User: What chemical problem does a minibinder face on the DUF2158 domain-containing protein from Acinetobacter?

Target: MAKSKFSIGDSVYLKSGGPKMTVTNLAEKSTGRITVYTQWFVGQKANAMNAHEDSFTTEDPNPQKEISEKK

Starting binder: SARFEMVARRFLSTARRVDPEAAARLRFFLNRLARATELYEKRRIIFIIYRLLKRLDKKYPNHRELSYRITTLRPILQIMLENTEEEIAAQ

This is the structural model for those sequences.
Amino acid sequence: MAKSKFSIGDSVYLKSGGPKMTVTNLAEKSTGRITVYTQWFVGQKANAMNAHEDSFTTEDPNPQKEISEKK
Amino acid sequence: SARFEMVARRFLSTARRVDPEAAARLRFFLNRLARATELYEKRRIIFIIYRLLKRLDKKYPNHRELSYRITTLRPILQIMLENTEEEIAAQ
């Protein structure tokens, strides 16, 4: 496994915004690029995304509270 | 790999508590995947596992723990599929 600035279990955000996500996997592509895999819940459903590690940050890019769950 | 084995084990533990018959089918194919050496067979097994996971996820749409385990396992399978496809393309 190539060295990444993130570890499995880390809390991260997309630099562009969005929800707080958990890193659930890391993978190195044949090109040497590192992909970070993340999950977050909406209700009882796990959602996932992945992107190049440079897409993520540990600091909330939008420090306002997330909008409350709709009821 | 060690990561795949750990994630698969945790998934199977959850799945067995929720749907023992589906869990047994998934255990069979996950074990076959772990031992597969032929590239086209490996790809085929990954697709079978994807279909079984989709069916299980649909059957229990409100089970939080199962949703988490399926969603953790799926990207590991995706990585394995991408590696397999790269090896096939290199032939």

Model: It must cover a face of beta strands where aromatic rings lie among polar amides and lysines, burying greasy surface while satisfying hydrogen bonds. Its fourth helix runs across the target's Tyr37, Gln39 and Phe41. All structures and outcomes here are computed, with each verdict coming from a prediction rather than an experiment. Each design modifies the best so far, called the parent.

User: What happens with arginine in place of the binder's Ser67 and isoleucine in place of Glu82?

Model: Predicted binding is far weaker. In the parent's fourth helix, Ser67 hydrogen-bonds to the backbone of target Ala46, and Glu82 forms a salt bridge with target Lys29. Isoleucine cannot pair with a charge, which may contribute, but the design has no reliable placement from which to read new contacts.

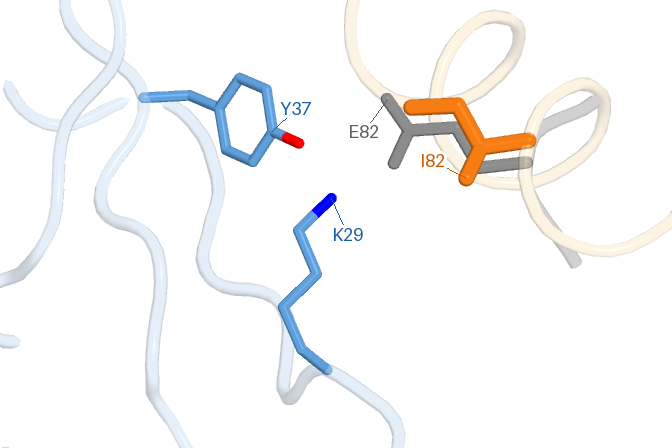
Isoleucine (new, orange) in place of Glu82 (old, gray) is overlaid on the parent's pose, with target Lys29 and Tyr37 in blue. Only one of the repeated predictions is pictured each time, with dashes for its possible hydrogen bonds; the text goes by what most predictions agree on, which may be fewer bonds.

User: And isoleucine in place of Asn62, leucine in place of His63, glutamine in place of Arg64 and valine in place of Ile76?

Model: This design is predicted to bind much worse, and its position is uncertain. Asn62, His63 and Ile76 only graze the target in the parent. Arg64, however, lies against target Phe41 and Gln44, hydrogen-bonding to Gln44 and the Gly43 backbone. A shorter glutamine may lack that reach.

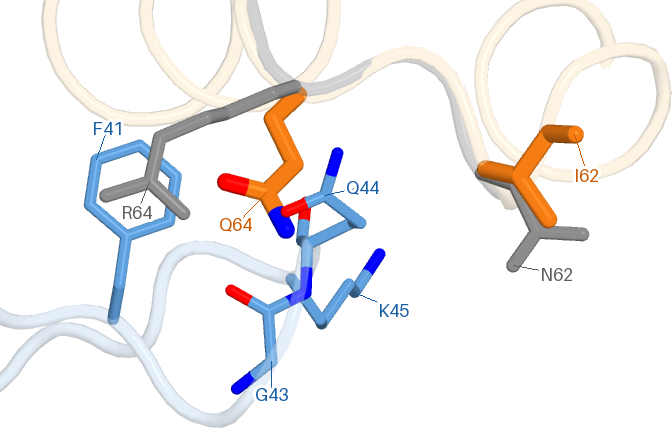
Glutamine in place of Arg64 and isoleucine in place of Asn62 are superimposed on the parent near target Phe41, Gly43 and Gln44.

User: What about threonine in place of Arg3, with tyrosine in place of each of Arg64, Ser67 and Glu82?

Model: It underperforms badly in silico, with no dependable arrangement. The parent's Arg3, on the first helix, touches target Ile8 and bonds to the backbone of target Thr24. Polar links all along the interface change together, so none can be singled out.

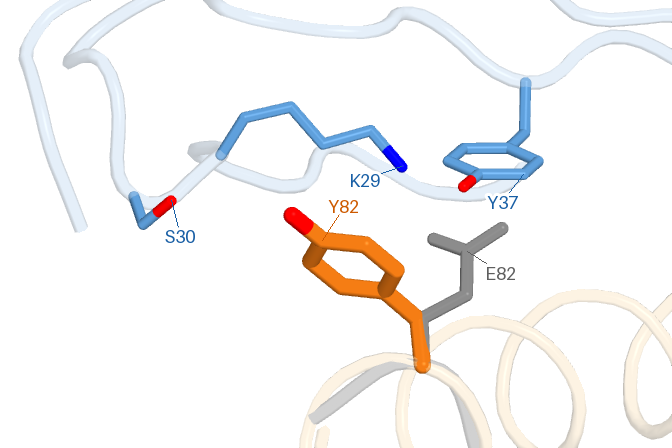
Tyrosine in place of Glu82 is laid onto the parent's pose beside target Lys29, Ser30 and Tyr37.

User: How about threonine in place of Arg64, glutamine in place of Ser67 and tryptophan in place of Pro75?

Model: The modelled interaction gets much weaker. Pro75 rests on target Tyr37 in the parent, where tryptophan might be too bulky, and the other changes replace residues that bond to the target's backbone. Without a trustworthy complex, these remain guesses.

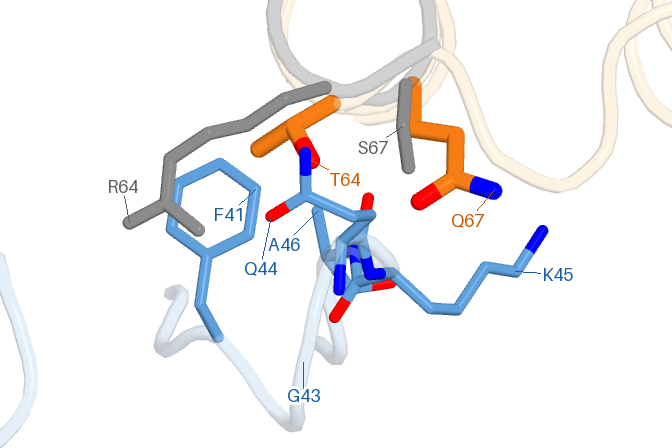
Threonine in place of Arg64 and glutamine in place of Ser67 are overlaid on the parent near target Phe41, Gly43 and Ala46.

User: Suppose it has leucine in place of both Arg64 and Thr72, aspartate in place of Thr71 and tyrosine in place of Ile79?

Model: It is expected to be a far weaker binder, and its contacts are unresolved. Along the parent's fourth helix, Thr71 sits against target Gln39 and Ala46, Thr72 hydrogen-bonds to that glutamine, and Ile79 meets target Tyr37. Burying aspartate's charge could be costly, on top of losing Arg64.

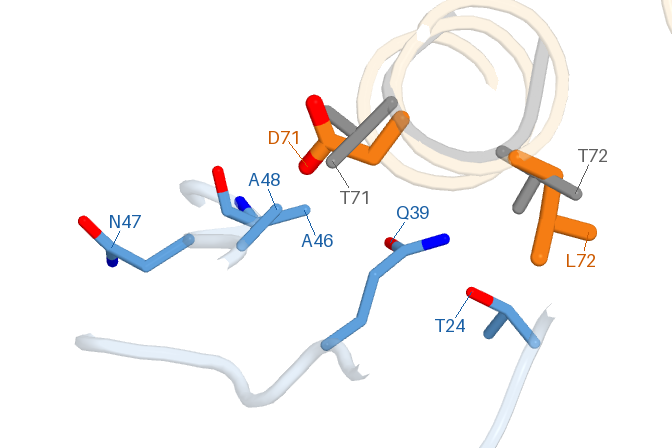
Aspartate in place of Thr71 and leucine in place of Thr72 are superimposed on the parent by target Gln39 and Ala46.

User: What of phenylalanine in place of Tyr68 and serine in place of Pro75?

Model: Predicted binding is much stronger, and this becomes the parent. Phe68, on the fourth helix, keeps tyrosine's contacts with target Gln39 and Phe41 and adds Thr24. Ser75 meets target Tyr37 as proline does. Dropping the hydroxyl may let the ring settle better, and removing proline may relax the helix, but the two effects are not separated.

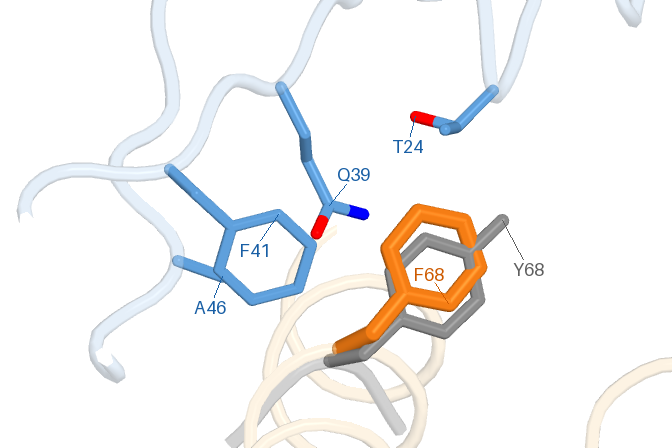
Phenylalanine in place of Tyr68 appears with target Thr24, Gln39, Phe41 and Ala46.

User: And isoleucine in place of Arg64, valine in place of Phe68 and glycine in place of Thr72?

Model: That is predicted to bind far worse, with no credible docking. Valine offers less surface than the ring covering target Gln39 and Phe41, while isoleucine and glycine cannot make the side-chain hydrogen bonds of Arg64 and Thr72. Glycine may also loosen the helix.

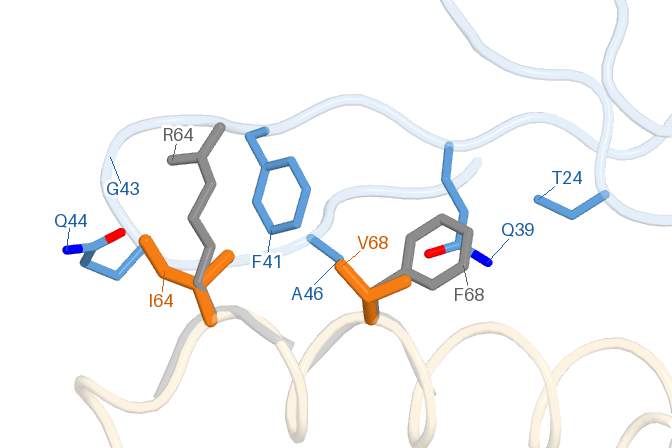
Valine in place of Phe68 and isoleucine in place of Arg64 are laid onto the parent near target Gln39, Phe41 and Gly43.

User: What follows from tryptophan in place of Phe68, asparagine in place of Ile76 and aspartate in place of Glu86?

Model: The design greatly outperforms the parent in silico, so all three changes carry forward. Trp68 leaves target Thr24 but spans Thr22, Gln39, Trp40 and Phe41, and the backbones of binder Trp68 and Thr72 now bond to Gln39. Asn76 turns simple contact with target Asn25 into a hydrogen bond, although binder Arg3 loses its bond to that residue. Position 86 makes no lasting contact either way. The broader ring and the new amide are both plausible contributors.

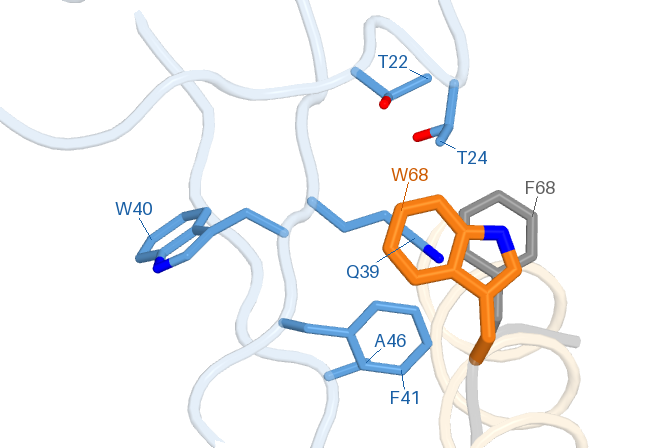
Tryptophan in place of Phe68 is shown among target Thr22, Gln39, Trp40 and Phe41.

User: How does tyrosine in place of Asn62 fare with leucine in place of Arg64?

Model: The modelled interaction gets far weaker. The backbone hydrogen bond from binder loop residue 62 to target Gln44 fades to a glancing touch. Leu64 still lies against target Phe41 and Gln44 but cannot bond to Gly43, suggesting that greasy contact alone is insufficient here.

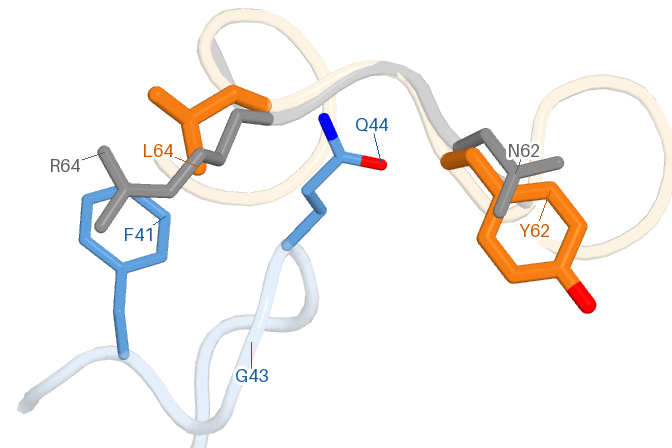
Leucine in place of Arg64 and tyrosine in place of Asn62 appear beside target Phe41, Gly43 and Gln44.

User: What about methionine in place of both Pro61 and Ile79, leucine in place of Thr71 and glutamine in place of Glu82?

Model: A much weaker binder is expected. Leu71 reaches further, adding target Asn47 and Ala48, while loop position 61 stays peripheral. But Ile79 covers target Asn25, Ala27 and Tyr37, whereas Met79 retains only Ala27, and Gln82 loses the salt bridge to target Lys29. Those losses may outweigh the added contact, or leucine may itself crowd the site.

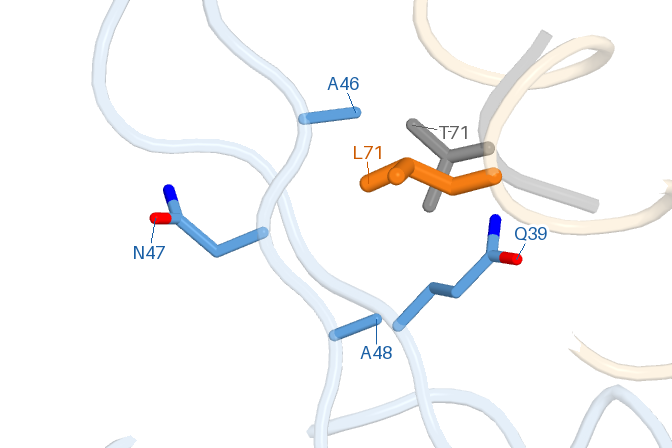
Leucine in place of Thr71 is drawn with target Gln39, Ala46, Asn47 and Ala48.

User: And glutamate in place of Met6, serine in place of Ala8, arginine in place of Glu21 and valine in place of Thr71?

Model: This is predicted to bind better and becomes the parent. Val71 touches target Gln39 and Ala46 as threonine does, and a methyl replacing a hydroxyl may suit that spot without adding bulk. Binder Arg3 and the Thr72 backbone gain hydrogen bonds to target Asn25. The other changes, in the first two helices, make no persistent target contact but could act indirectly.

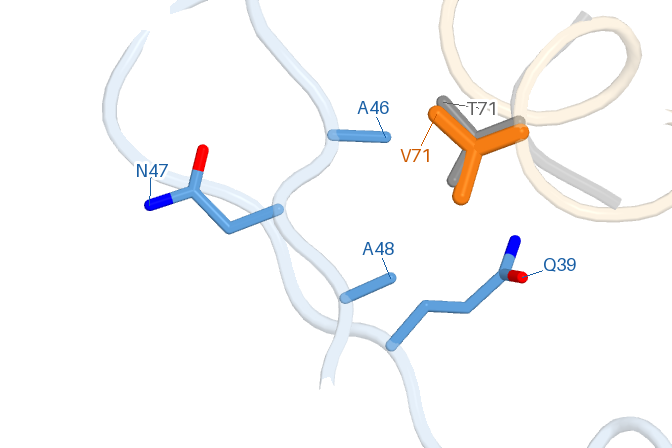
Valine in place of Thr71 appears with target Gln39, Ala46, Asn47 and Ala48.

User: What happens with histidine in place of Arg64 and leucine in place of Trp68?

Model: Predicted binding is far weaker, and the placement is unreliable. Histidine probably cannot match arginine's reach to target Gly43, nor leucine the flat surface that tryptophan spreads over target Thr22, Trp40 and Phe41.

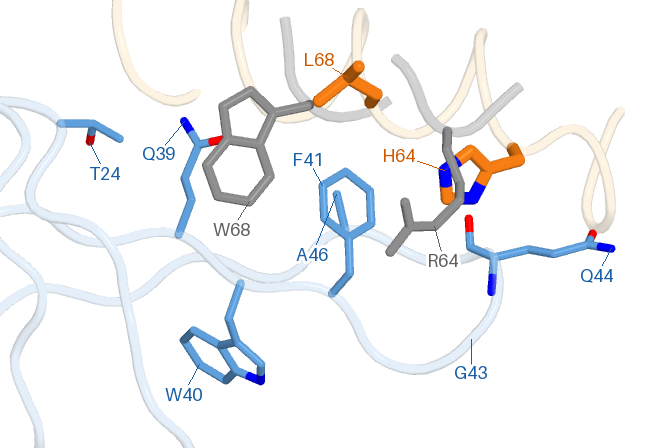
Leucine in place of Trp68 and histidine in place of Arg64 are shown with target Gln39, Trp40, Phe41 and Gly43.

User: How about leucine in place of Arg3, threonine in place of Ser75 and histidine in place of Ile79?

Model: In silico, it underperforms by a wide margin. Leu3 touches target Ile8 and Asn25 but loses arginine's hydrogen bonds to Thr24 and Asn25. Binder Thr72 and Asn76 also let go of Asn25. Thr75 meets target Tyr37 more fully than serine, while His79 keeps only target Ala27. The unravelling around Asn25 may explain much of this.

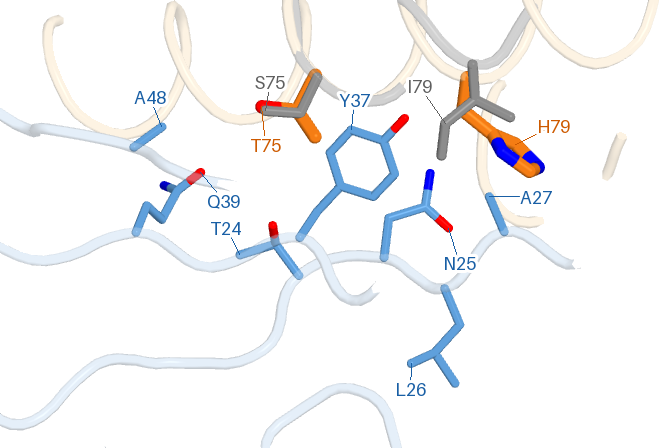
Histidine in place of Ile79 and threonine in place of Ser75 appear near target Asn25, Ala27 and Tyr37.

User: Suppose it has arginine in place of Glu5, tyrosine in place of Trp68 and threonine in place of Val71?

Model: It is predicted to bind much worse. Tyr68 retains target Gln39 and Phe41 but loses Thr22 and Trp40. The backbone bonds from binder Asn62 to target Gln44 and binder Thr72 to target Gln39 vanish too. Position 71 keeps its partners and position 5 has no regular ones, making the ring change the likeliest cause.

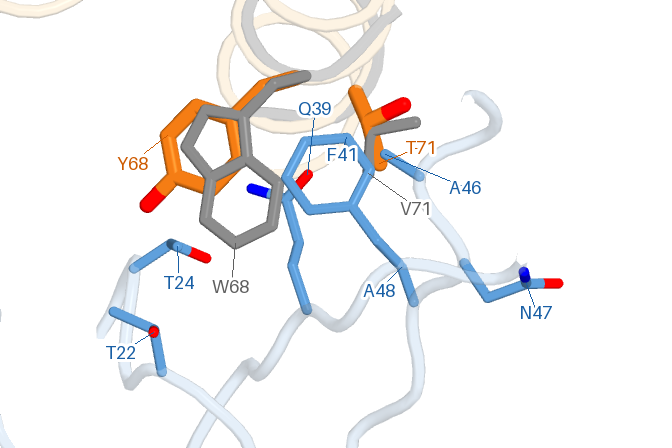
Tyrosine in place of Trp68 and threonine in place of Val71 are drawn with target Thr22, Gln39, Phe41 and Ala46.

User: What of glutamine in place of Asp57, tyrosine in place of Asn62 and tryptophan in place of both Pro61 and Thr72?

Model: The modelled interaction weakens greatly. Gln57, on the third helix, loses aspartate's salt bridge to target Lys45. Tyr62 loses the backbone bond to target Gln44, which Trp61 merely brushes. Trp72 gains contact and a hydrogen bond with target Thr24, but gives up threonine's backbone bond to Asn25 and side-chain bond to Gln39. Binder Arg3 and Ser67 also lose their hydrogen bonds, perhaps because the large ring displaces its neighbours, though Val71 gains target Ala48.

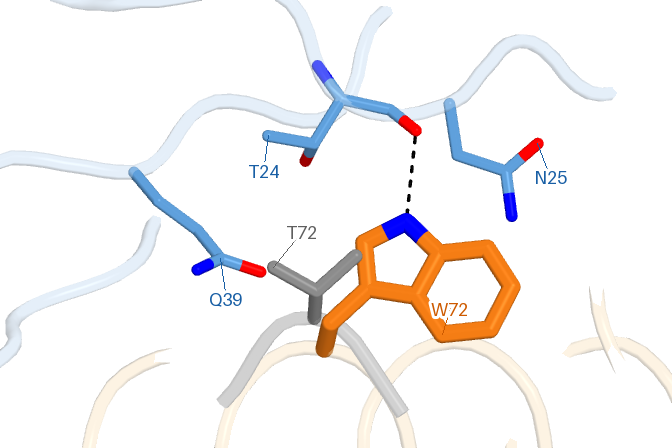
Tryptophan in place of Thr72 is shown beside target Thr24, Asn25 and Gln39.

User: And phenylalanine in place of Trp68 with threonine in place of Val71?

Model: It is expected to be a weaker binder. Phe68 trades target Thr22 and Trp40 for Thr24, and the backbones at binder positions 68 and 72 stop bonding to target Gln39. Thr71 keeps valine's partners, while Ser75 gains contact with target Tyr37. The setback is milder than with tyrosine, hinting that a hydroxyl on this ring is unwelcome, although that design also alters Glu5.

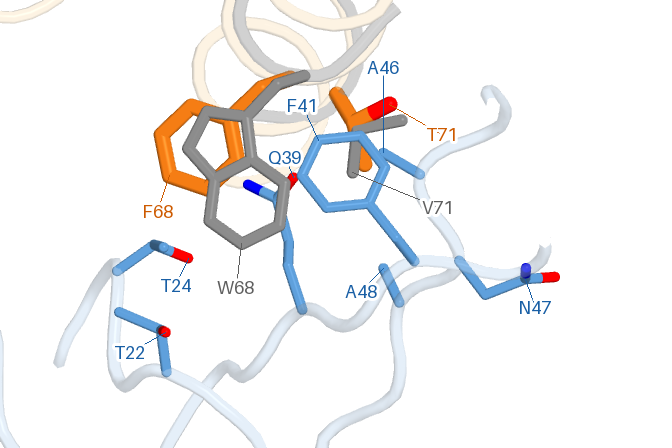
Phenylalanine in place of Trp68 and threonine in place of Val71 appear with target Thr22, Thr24, Gln39 and Phe41.

User: Which design is best overall?

Model: The one carrying Glu6, Ser8, Arg21, Trp68, Val71, Ser75, Asn76 and Asp86. It has a confidently modelled interface and is predicted to bind far better than the start.

Its sequence: SARFEEVSRRFLSTARRVDPRAAARLRFFLNRLARATELYEKRRIIFIIYRLLKRLDKKYPNHRELSWRIVTLRSNLQIMLENTEDEIAAQ

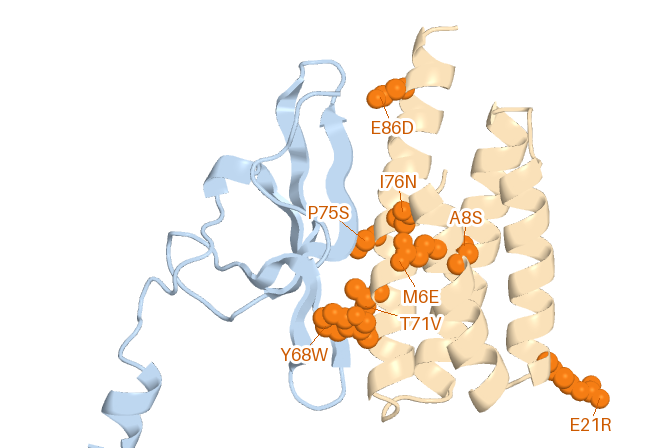
The whole complex shows the target in pale blue and the binder in pale orange, with side chains that differ from the start as orange spheres.

User: So what does this target want from a binder?

Model: The predictions favor a helix with a nonpolar centre and polar anchors around it. They prefer a broad aromatic at binder position 68, ideally tryptophan, over target Gln39, Trp40 and Phe41, with compact valine at 71 and isoleucine at 79 against target Tyr37. Small serine at 75 accompanies these.

Around that centre, they favor binder Arg64 and Ser67 reaching the target's backbone, Asn62 holding target Gln44, and Arg3, Thr72 and Asn76 bonding to target Asn25. Acidic residues at 57 and 82 pair with target Lys45 and Lys29.

Because changes come in groups, these individual preferences are inferences. Still, every design replacing Arg64 is predicted to bind far worse, and the predictions also argue against shrinking Trp68, neutralizing either salt bridge or adding bulk at 71 and 72.